The target is a bacterial Ig domain-containing protein from Pseudomonas, and the sequence used here may be just one domain of it. The site spans several strands, their neighbouring loops and a stretch near the N-terminus.

Target sequence: MTKENEPTQALPPQIQAPAANTTVPSPVTISGLVPLEGATVTVEDSTGKLGVAVAIGHNWSLTVVMTPGAHHISAYVSFPVVSGSTERKFVVK

The binder is an antibody Fv, which starts as: VH: EVQLLESGGGLEQPGGSLRLSCVVSGFTYDNNYSNWVRQAPGKGLEWVAIIESKSDFKYHADSVKGRFTISRDDSKNTLFLQMNNLRAEDTAVYYCTTYRVTSPDNLKVFWGQGTLVTVSS VL: DIVMTQSPLSLPVSPGEPASISCRSTQSRKEKVKSNVDWYLQKPGQSPQLLIYLIDIRASGVPDRFSGSGSGTYFTLKISRVEAEDFGVYYCVQRSGWLGTFGQGTKLEIK

Co-folded model of the target and the binder:
Amino acid sequence: MTKENEPTQALPPQIQAPAANTTVPSPVTISGLVPLEGATVTVEDSTGKLGVAVAIGHNWSLTVVMTPGAHHISAYVSFPVVSGSTERKFVVK
Amino acid sequence: EVQLLESGGGLEQPGGSLRLSCVVSGFTYDNNYSNWVRQAPGKGLEWVAIIESKSDFKYHADSVKGRFTISRDDSKNTLFLQMNNLRAEDTAVYYCTTYRVTSPDNLKVFWGQGTLVTVSS
Amino acid sequence: DIVMTQSPLSLPVSPGEPASISCRSTQSRKEKVKSNVDWYLQKPGQSPQLLIYLIDIRASGVPDRFSGSGSGTYFTLKISRVEAEDFGVYYCVQRSGWLGTFGQGTKLEIK
């Protein structure tokens, strides 16, 4: 049975870049931290998977070509466990 | 070289207890997670439990909750599974498994060779 | 609850031939199945080893004759040319939260 300290999902990654609601050029570097060392982070948006990044220690980073305009992305740990998601909005010029 | 070695399996009666150990060698211990996975004779694989290293986060499959407890001793690079109130359906080879990342292109998953637990009258 | 159903359960092949193994998840659009399907090989008398994770990413050291594909609830592992060391039982697994659910296995065996 789930104890108080046994959550049903791992903690989501943090997104550090791009900063929320900023304008950045393409290709975009999307990066942050993940609580679980060496976890694989999947980044996606409404069109599907943008990419996968394997964390080195707690740090993960993905560089992706993105079209100009507003973007709303989601990141989650996808291996070896499945976490909840973290979201980020920004603009690409 | 990373190696995982399970021990502590054996024959037990229903209602009995066993403690499995998995010694991890060949790497610097760091913050990750580790698992027990079992395979009943002639059957497929079943996840049993997971622990996140250096934290108190643990999760057990419904089939073993309240009876089995996963734990670690980080100073000895050893993973444990305490199995209480054993049942015949717990009869299986028990594997420990973990993963390591040394570079963005080098993610590996390691499994031990397993230790057999037999629960019978 | 997720159920992973593999097909075929037994696949006899001769070395040098291609092989294809499929896996279907019962979790559908209602629960929005994520792309967290992996493939393992368990050779006779050995522990499992990871071949493919996240549908199509080969694990370190896995030969390029192995490839994965799929989306939604249907996933496929292909071996372009079966080698002697490839015989054994193949498992797919769908991960959800902390744990995963294994398929029942596909035995790849010499024809």
């Amino acid at each position: 049975m789930t104890k108080e300290n046994e959550p049903t999902q791992a903690l989501p990654p943090q997104i550090q870049a791009p900063a929320a609601n900023t304008t950045v050029p393409s290709p975009v570097t999307i990066s942050g931290l993940v609580p679980l060392e060496g976890a694989t982070v999947t980044v996606e948006d409404s069109t599907g998977k943008l990419g996968v990044a394997v964390a080195i220690g707690h740090n993960w980073s993905l560089t992706v070509v993105m079209t100009p305009g507003a973007h709303h992305i989601s990141a989650y740990v996808s291996f070896p466990v499945v976490s909840g998601s973290t979201e980020r909005k920004f603009v690409v010029k | 070289e990373v190696q995982l070695l399970e021990s502590g399996g054996g024959l037990e009666q229903p209602g009995g207890s066993l403690r499995l150990s998995c010694v991890v060698s060949g790497f610097t211990y760091d913050n990750n997670y580790s698992n027990w996975v079992r395979q009943a004779p002639g059957k497929g694989l079943e996840w049993v439990a997971i622990i996140e290293s250096k934290s108190d986060f643990k999760y057990h499959a419904d089939s073993v909750k309240g009876r089995f407890t996963i734990s670690r001793d980080d100073s000895k690079n050893t993973l444990f599974l305490q199995m209480n109130n054993l049942r015949a359906e717990d009869t299986a080879v028990y594997y420990c498994t973990t993963y390591r990342v040394t570079s963005p292109d080098n993610l590996k998953v390691f499994w031990g060779q397993g230790t057999l637990v037999t629960v019978s009258s | 609850d997720i159920v992973m159903t593999q097909s075929p359960l037994s696949l006899p092949v001769s070395p040098g031939e291609p092989a294809s193994i499929s896996c279907r998840s019962t979790q559908s659009r209602k629960e929005k199945v994520k792309s967290n399907v992996d493939w393992y090989l368990q050779k006779p008398g050995q522990s499992p080893q990871l071949l493919i994770y996240l549908i199509d990413i080969r694990a370190s050291g896995v030969p390029d004759r192995f490839s994965g594909s799929g989306s939604g609830t249907y996933f496929t592992l292909k071996i372009s040319r079966v080698e002697a060391e490839d015989f054994g039982v193949y498992y797919c697994v769908q991960r959800s939260g902390w744990l995963g659910t294994f398929g029942q296995g596909t035995k790849l065996e010499i024809k």

Every effect on binding described here, like every structure, comes from a calculation on the interface and not from an experiment. Numbering is sequential along each chain. Binder residues carry a VH or VL label, and unlabelled residues belong to the target. Each step is built on, and compared with, the best design so far, the incumbent.

The first step is VH p.Asp56Glu + VH p.Tyr59Leu, both in CDR-H2. The aspartate has no stable partner on the target, while the tyrosine brushes Glu6 and Pro7. Predicted binding is much weaker, and the variant cannot be placed reliably. Such light contacts hardly explain the loss, though the ring may help support its own loop.

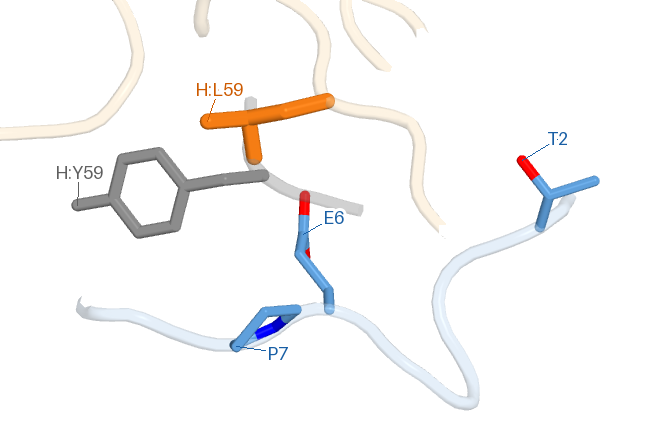
VH p.Tyr59Leu is shown with the old side chain in gray, the new one in orange, and target Thr2, Glu6 and Pro7 in blue. Here and below, any dashes link polar atoms that lie close in one sampled model; only those that persist from model to model count as bonds in the text.

Next comes VH p.Tyr59Phe + VL p.Leu54Trp, pairing the same tyrosine with a CDR-L2 leucine that rests against Thr40, Ser78 and Phe79. The result is a large predicted loss, with no dependable model of the complex. An indole may be too big for the leucine's space, but the missing tyrosine hydroxyl could also matter.

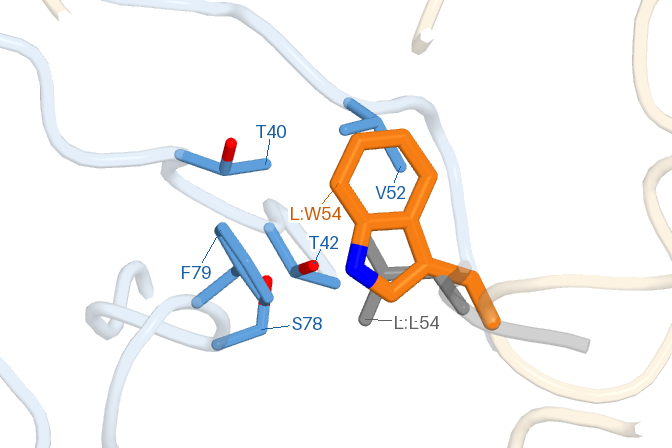
VL p.Leu54Trp is shown among target Thr40, Thr42, Val52, Ser78 and Phe79.

VL p.Asp38Gly + VL p.Leu54Phe changes that leucine along with a CDR-L1 aspartate that grazes Phe79. This variant is predicted to bind far more weakly, and its position on the target is uncertain. Crowding by an aromatic at VL 54 would fit both this step and the previous one, although glycine might separately loosen the base of CDR-L1.

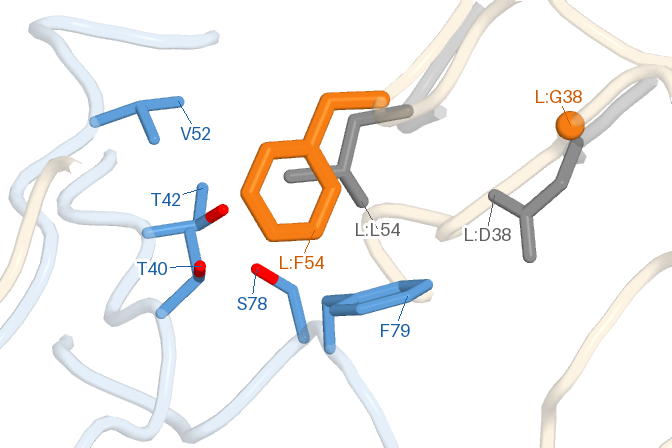
VL p.Asp38Gly + VL p.Leu54Phe is overlaid on the earlier pose, near target Thr40, Val52, Ser78 and Phe79.

In VH p.Asn32Thr + VL p.Lys34Pro, the CDR-H1 asparagine being replaced lightly touches Leu36 and Glu37, and the CDR-L1 lysine lies against Tyr76. Predicted binding is stronger, and the pair enters the incumbent. The threonine keeps only a glancing contact with Leu36, and the proline has no persistent contact at this stage. The contacts therefore do not explain the gain; a branched side chain and a proline might instead steady their loops.

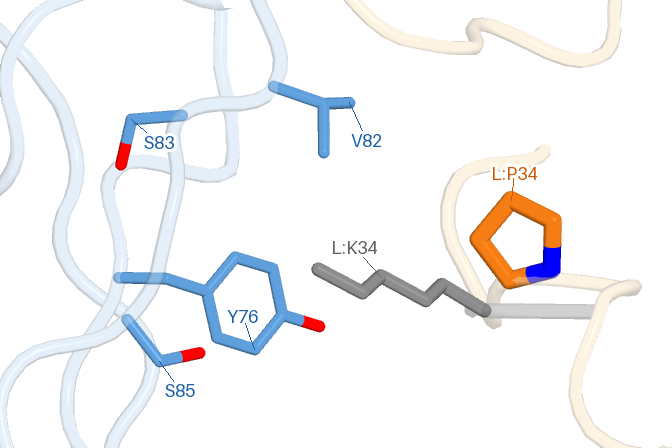
VL p.Lys34Pro appears beside target Tyr76, Val82, Ser83 and Ser85.

VL p.Asn36Ala alone shortens a CDR-L1 residue that sits against Val82. The design is predicted to bind more tightly and becomes the incumbent. The alanine only skims Ser78 and Val82, but the whole Fv shifts: VH Pro104 now meets Val54, and VL Leu54 makes a backbone hydrogen bond to Lys49. In exchange, VH Asn31 leaves Glu37, VH Tyr99 leaves Gly38, and VH His60 loses a hydrogen bond to Glu6. Removing a polar amide next to a valine probably lets the Fv settle better against the strands.

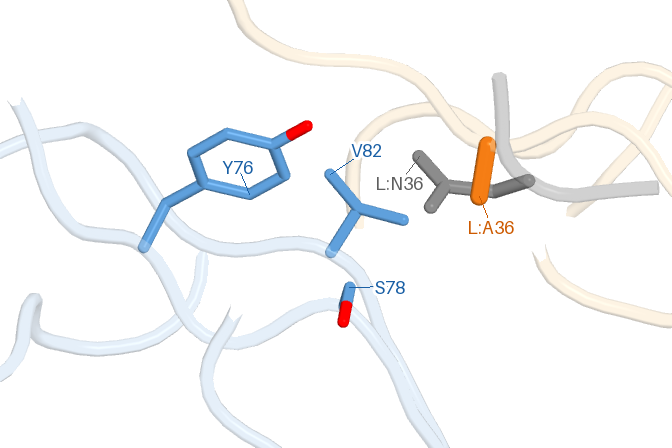
VL p.Asn36Ala is drawn with target Tyr76, Ser78 and Val82.

The next step, VH p.Asp56Ile + VH p.Leu107Ile, alters the non-contacting CDR-H2 aspartate and a CDR-H3 leucine that leans on Phe79. It gives a predicted loss, so the incumbent stands. VH Ile56 finds no partner, and VH Ile107 still meets Phe79. Branching nearer the backbone may fit that ring less well, or a hydrophobic residue at VH 56 may be unhelpful.

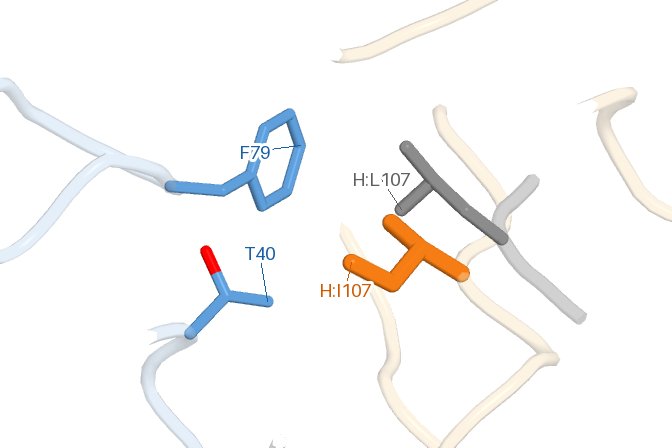
VH p.Leu107Ile is seen next to target Thr40 and Phe79.

VH p.Tyr33Trp + VL p.Ser96Tyr enlarges two residues. The CDR-H1 tyrosine nestles among Leu36, Pro80 and Val81, and the CDR-L3 serine just reaches Val82. Binding is predicted to weaken. The tryptophan keeps the same partners, the new tyrosine brushes Gln9 and Val82, and VL Ser35 gains a backbone hydrogen bond to Tyr76. Nothing in these contacts accounts for the loss, though either larger ring could introduce strain.

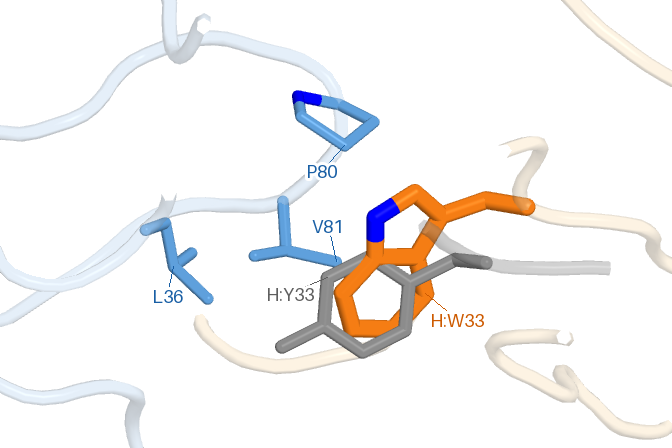
VH p.Tyr33Trp is shown against target Leu36, Pro80 and Val81.

VH p.Val101Ile + VL p.Glu31Pro replaces a CDR-H3 valine lying on Val54 and a CDR-L1 glutamate with no lasting target contact. There is a predicted gain, and both substitutions are carried forward. The isoleucine stays on Val54, the proline remains without a partner, and VL Trp98 adds packing against Pro7. The extra carbon may fill space better, or the proline may stiffen CDR-L1; this step cannot separate the two.

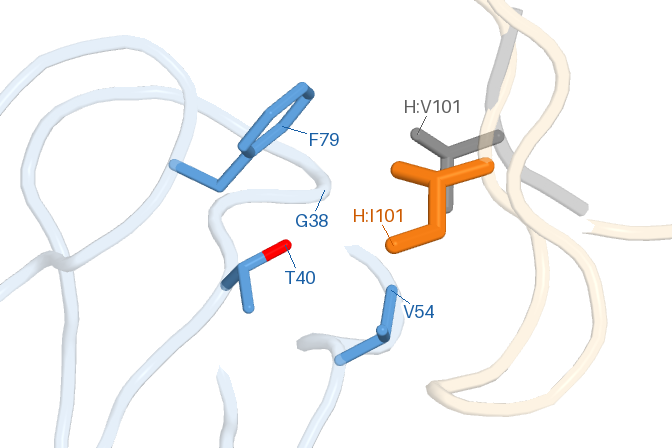
VH p.Val101Ile appears with target Gly38, Thr40, Val54 and Phe79.

With VH p.Tyr33Trp + VH p.Leu107Ile, the changes fall on the tyrosine against Leu36, Pro80 and Val81 and the leucine against Phe79. The variant is predicted to bind more weakly. Both new residues retain those partners, while VH Ile101 reaches Phe79 and VL Ile57 comes away from Val52. Altered shapes on the VH side may tilt the Fv at the expense of VL packing.

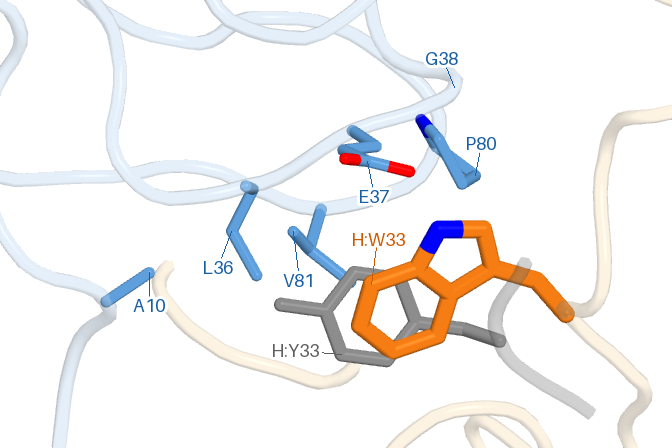
VH p.Tyr33Trp is drawn among target Ala10, Leu36, Glu37, Pro80 and Val81.

Back in CDR-H2, VH p.Ser55Gly + VH p.Phe57Tyr swaps a serine that makes no regular contact and a phenylalanine resting on Pro7. Predicted binding is weaker. The glycine makes no steady contact and the tyrosine stays on Pro7, but packing is lost between VH Pro104 and Ala53, VL Arg95 and Pro80, and VL Trp98 and Thr8. A looser loop or the added hydroxyl may disturb how the whole Fv sits.

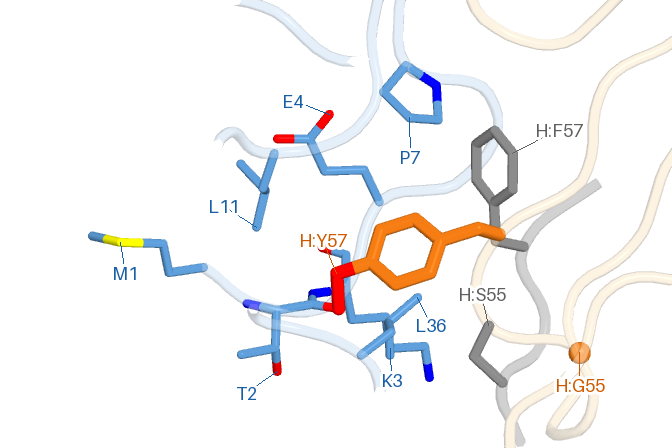
VH p.Ser55Gly + VH p.Phe57Tyr is shown near the target's N-terminal residues, Pro7, Leu11 and Leu36.

VH p.Tyr33Asp + VL p.Ser35Phe exchanges the tyrosine on Leu36, Pro80 and Val81, together with a CDR-L1 serine at the edge of Glu44 and Tyr76. A large predicted loss follows, leaving no trustworthy pose. A short carboxylate is probably a poor cover for that hydrophobic patch, though the added phenyl ring may share the blame.

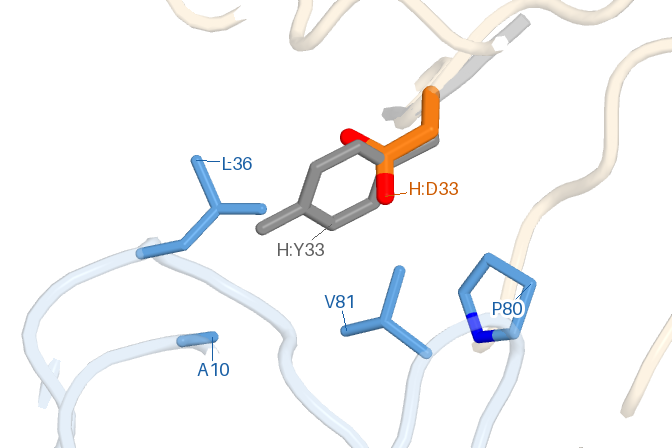
VH p.Tyr33Asp is superposed on the earlier pose, with target Ala10, Leu36, Pro80 and Val81.

VH p.Tyr33Arg + VH p.Lys58Leu takes the same tyrosine and a CDR-H2 lysine that grazes Glu6. Predicted binding is far weaker, and no clear binding mode emerges. Tryptophan, aspartate and arginine at VH 33 all accompany losses, the charged residues the largest. That suggests the patch prefers a neutral ring of tyrosine's size, although none of these substitutions is tested alone.

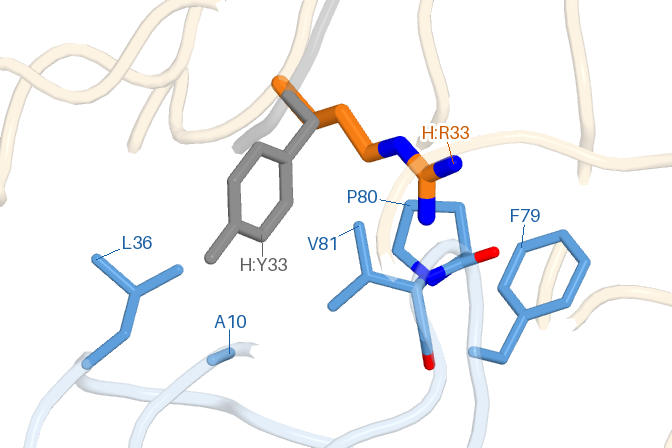
VH p.Tyr33Arg is placed on the earlier pose, beside target Leu36, Phe79, Pro80 and Val81.

In VH p.Glu52Asp + VH p.Leu107Ile, the outgoing CDR-H2 glutamate just reaches Leu36, and the leucine lies on Phe79. The pair brings a predicted loss. The shorter aspartate drops out of contact, while the isoleucine keeps Phe79. VH Tyr33 trades Leu36 for a hydrogen bond to the Glu37 backbone, and VH Phe57 moves from Pro7 to Leu36, perhaps into room the glutamate vacates. VH Ile101 again gains Phe79 as VL Ile57 loses Val52, which hints that VH Ile107 drives that exchange.

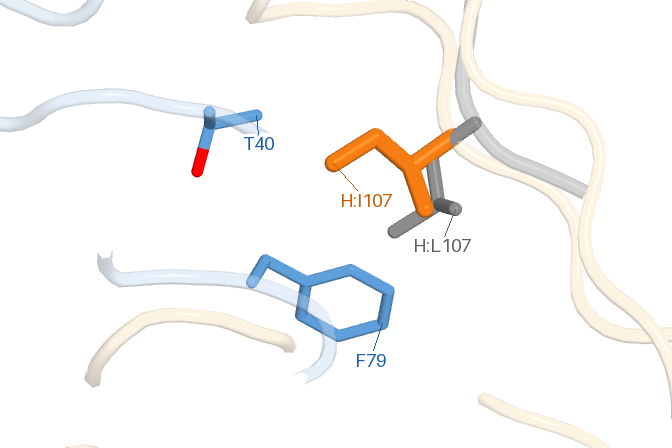
VH p.Leu107Ile is pictured with target Thr40 and Phe79.

VH p.Phe57Tyr + VH p.Tyr99Asp changes the ring on Pro7 and a CDR-H3 tyrosine that covers Phe79 and Pro80. The design is predicted to bind much more weakly and has no reliable placement. Since VH p.Phe57Tyr also appears in a milder loss, suspicion falls mainly on the aspartate, which would put a charge against two nonpolar rings.

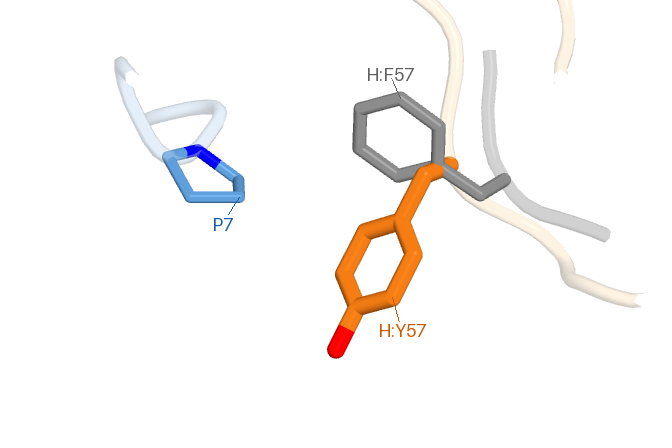
VH p.Phe57Tyr is overlaid on the earlier pose, next to target Pro7.

VL p.Gly97Tyr adds a side chain to a CDR-L3 glycine whose backbone hydrogen-bonds to that of Val82. The predicted loss is large, and the complex can no longer be modelled with confidence. Here a single substitution is responsible. The close approach of the two backbones probably leaves no room for a ring, or needs a conformation that favors glycine.

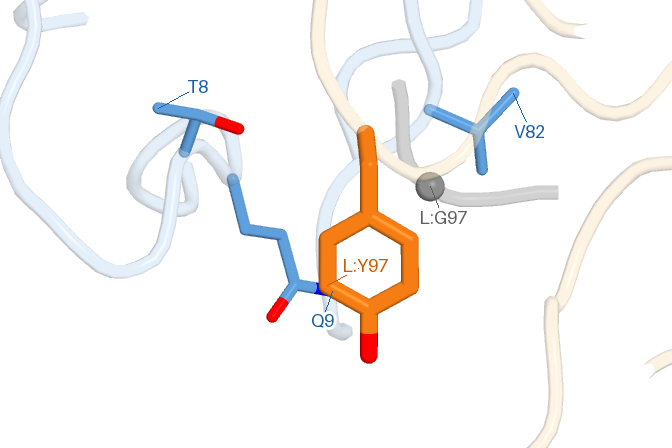
VL p.Gly97Tyr is shown with target Thr8, Gln9 and Val82.

VH p.Ile101Val + VL p.Asp56Glu returns the isoleucine on Val54 to valine and lengthens a CDR-L2 aspartate that forms a salt bridge with Lys49. Predicted binding is weaker, and the incumbent stays. The Val54 contact and the salt bridge both survive, but VH Pro104 loses Ala53. A preference for isoleucine at VH 101 would agree with the earlier gain, though the longer acid could equally be at fault.

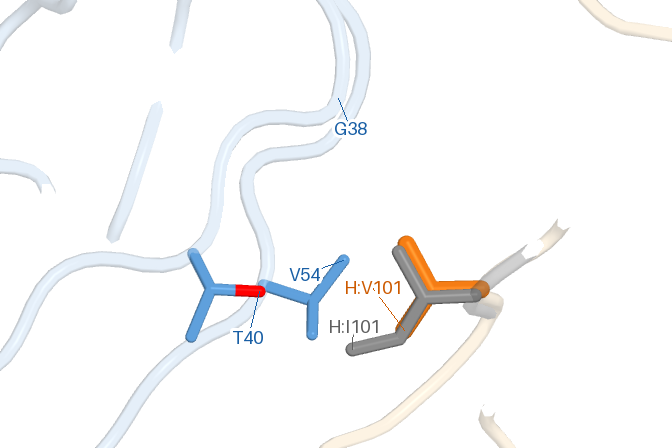
VH p.Ile101Val appears beside target Gly38, Thr40 and Val54.

The best design overall carries VH p.Asn32Thr + VH p.Val101Ile + VL p.Glu31Pro + VL p.Lys34Pro + VL p.Asn36Ala. It is predicted to bind far more tightly than the start, and its interface is modelled with confidence.

Final sequence: VH: EVQLLESGGGLEQPGGSLRLSCVVSGFTYDNTYSNWVRQAPGKGLEWVAIIESKSDFKYHADSVKGRFTISRDDSKNTLFLQMNNLRAEDTAVYYCTTYRITSPDNLKVFWGQGTLVTVSS VL: DIVMTQSPLSLPVSPGEPASISCRSTQSRKPKVPSAVDWYLQKPGQSPQLLIYLIDIRASGVPDRFSGSGSGTYFTLKISRVEAEDFGVYYCVQRSGWLGTFGQGTKLEIK

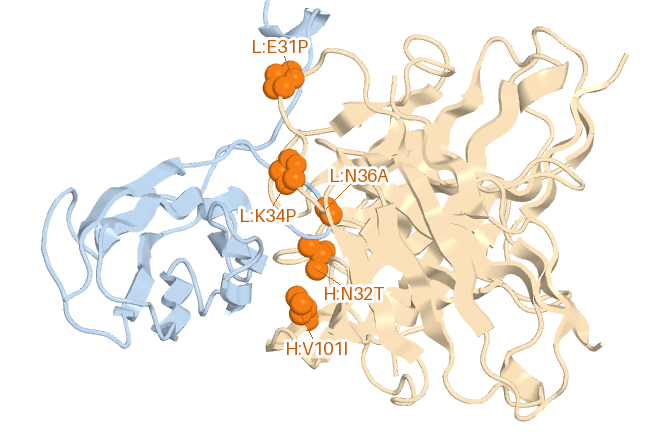
The whole final complex shows the target in pale blue and the binder in pale orange, with side chains that differ from the start as orange spheres.

The predictions favor a binder that surrounds the target loop from Ser78 to Val82. VH Tyr99, VH Leu107 and VL Tyr53 enclose Phe79 with aromatic and aliphatic surface, while VH Tyr33 covers Leu36, Pro80 and Val81. CDR-L3 reads the target backbone: VL Arg95 hydrogen-bonds to Ser78 and Pro80, VL Gly97 to Val82, and VL Trp98 to Pro7, with the tryptophan also lying along the N-terminal stretch. VH Phe57 and VH Tyr59 add rings against Pro7 and Glu6.

Over Val52 to Val54, the favored side chains are modest and nonpolar, namely VH Ile101, VH Pro104, VL Leu54 and VL Ile57, with VL Asp56 pairing with Lys49 alongside. In CDR-L1, a small alanine at VL 36 is the only gain traced to a single substitution. The prolines arrive in paired steps, and VL Pro34 ends up against Tyr76 and Val82.

The clearest thing to avoid is bulk at VL 97. With less certainty, because the substitutions come in pairs, the predictions also disfavor charge at VH 33 or VH 99, tryptophan at VH 33, aromatics at VL 54, isoleucine at VH 107, and changes to the two contacting rings of CDR-H2.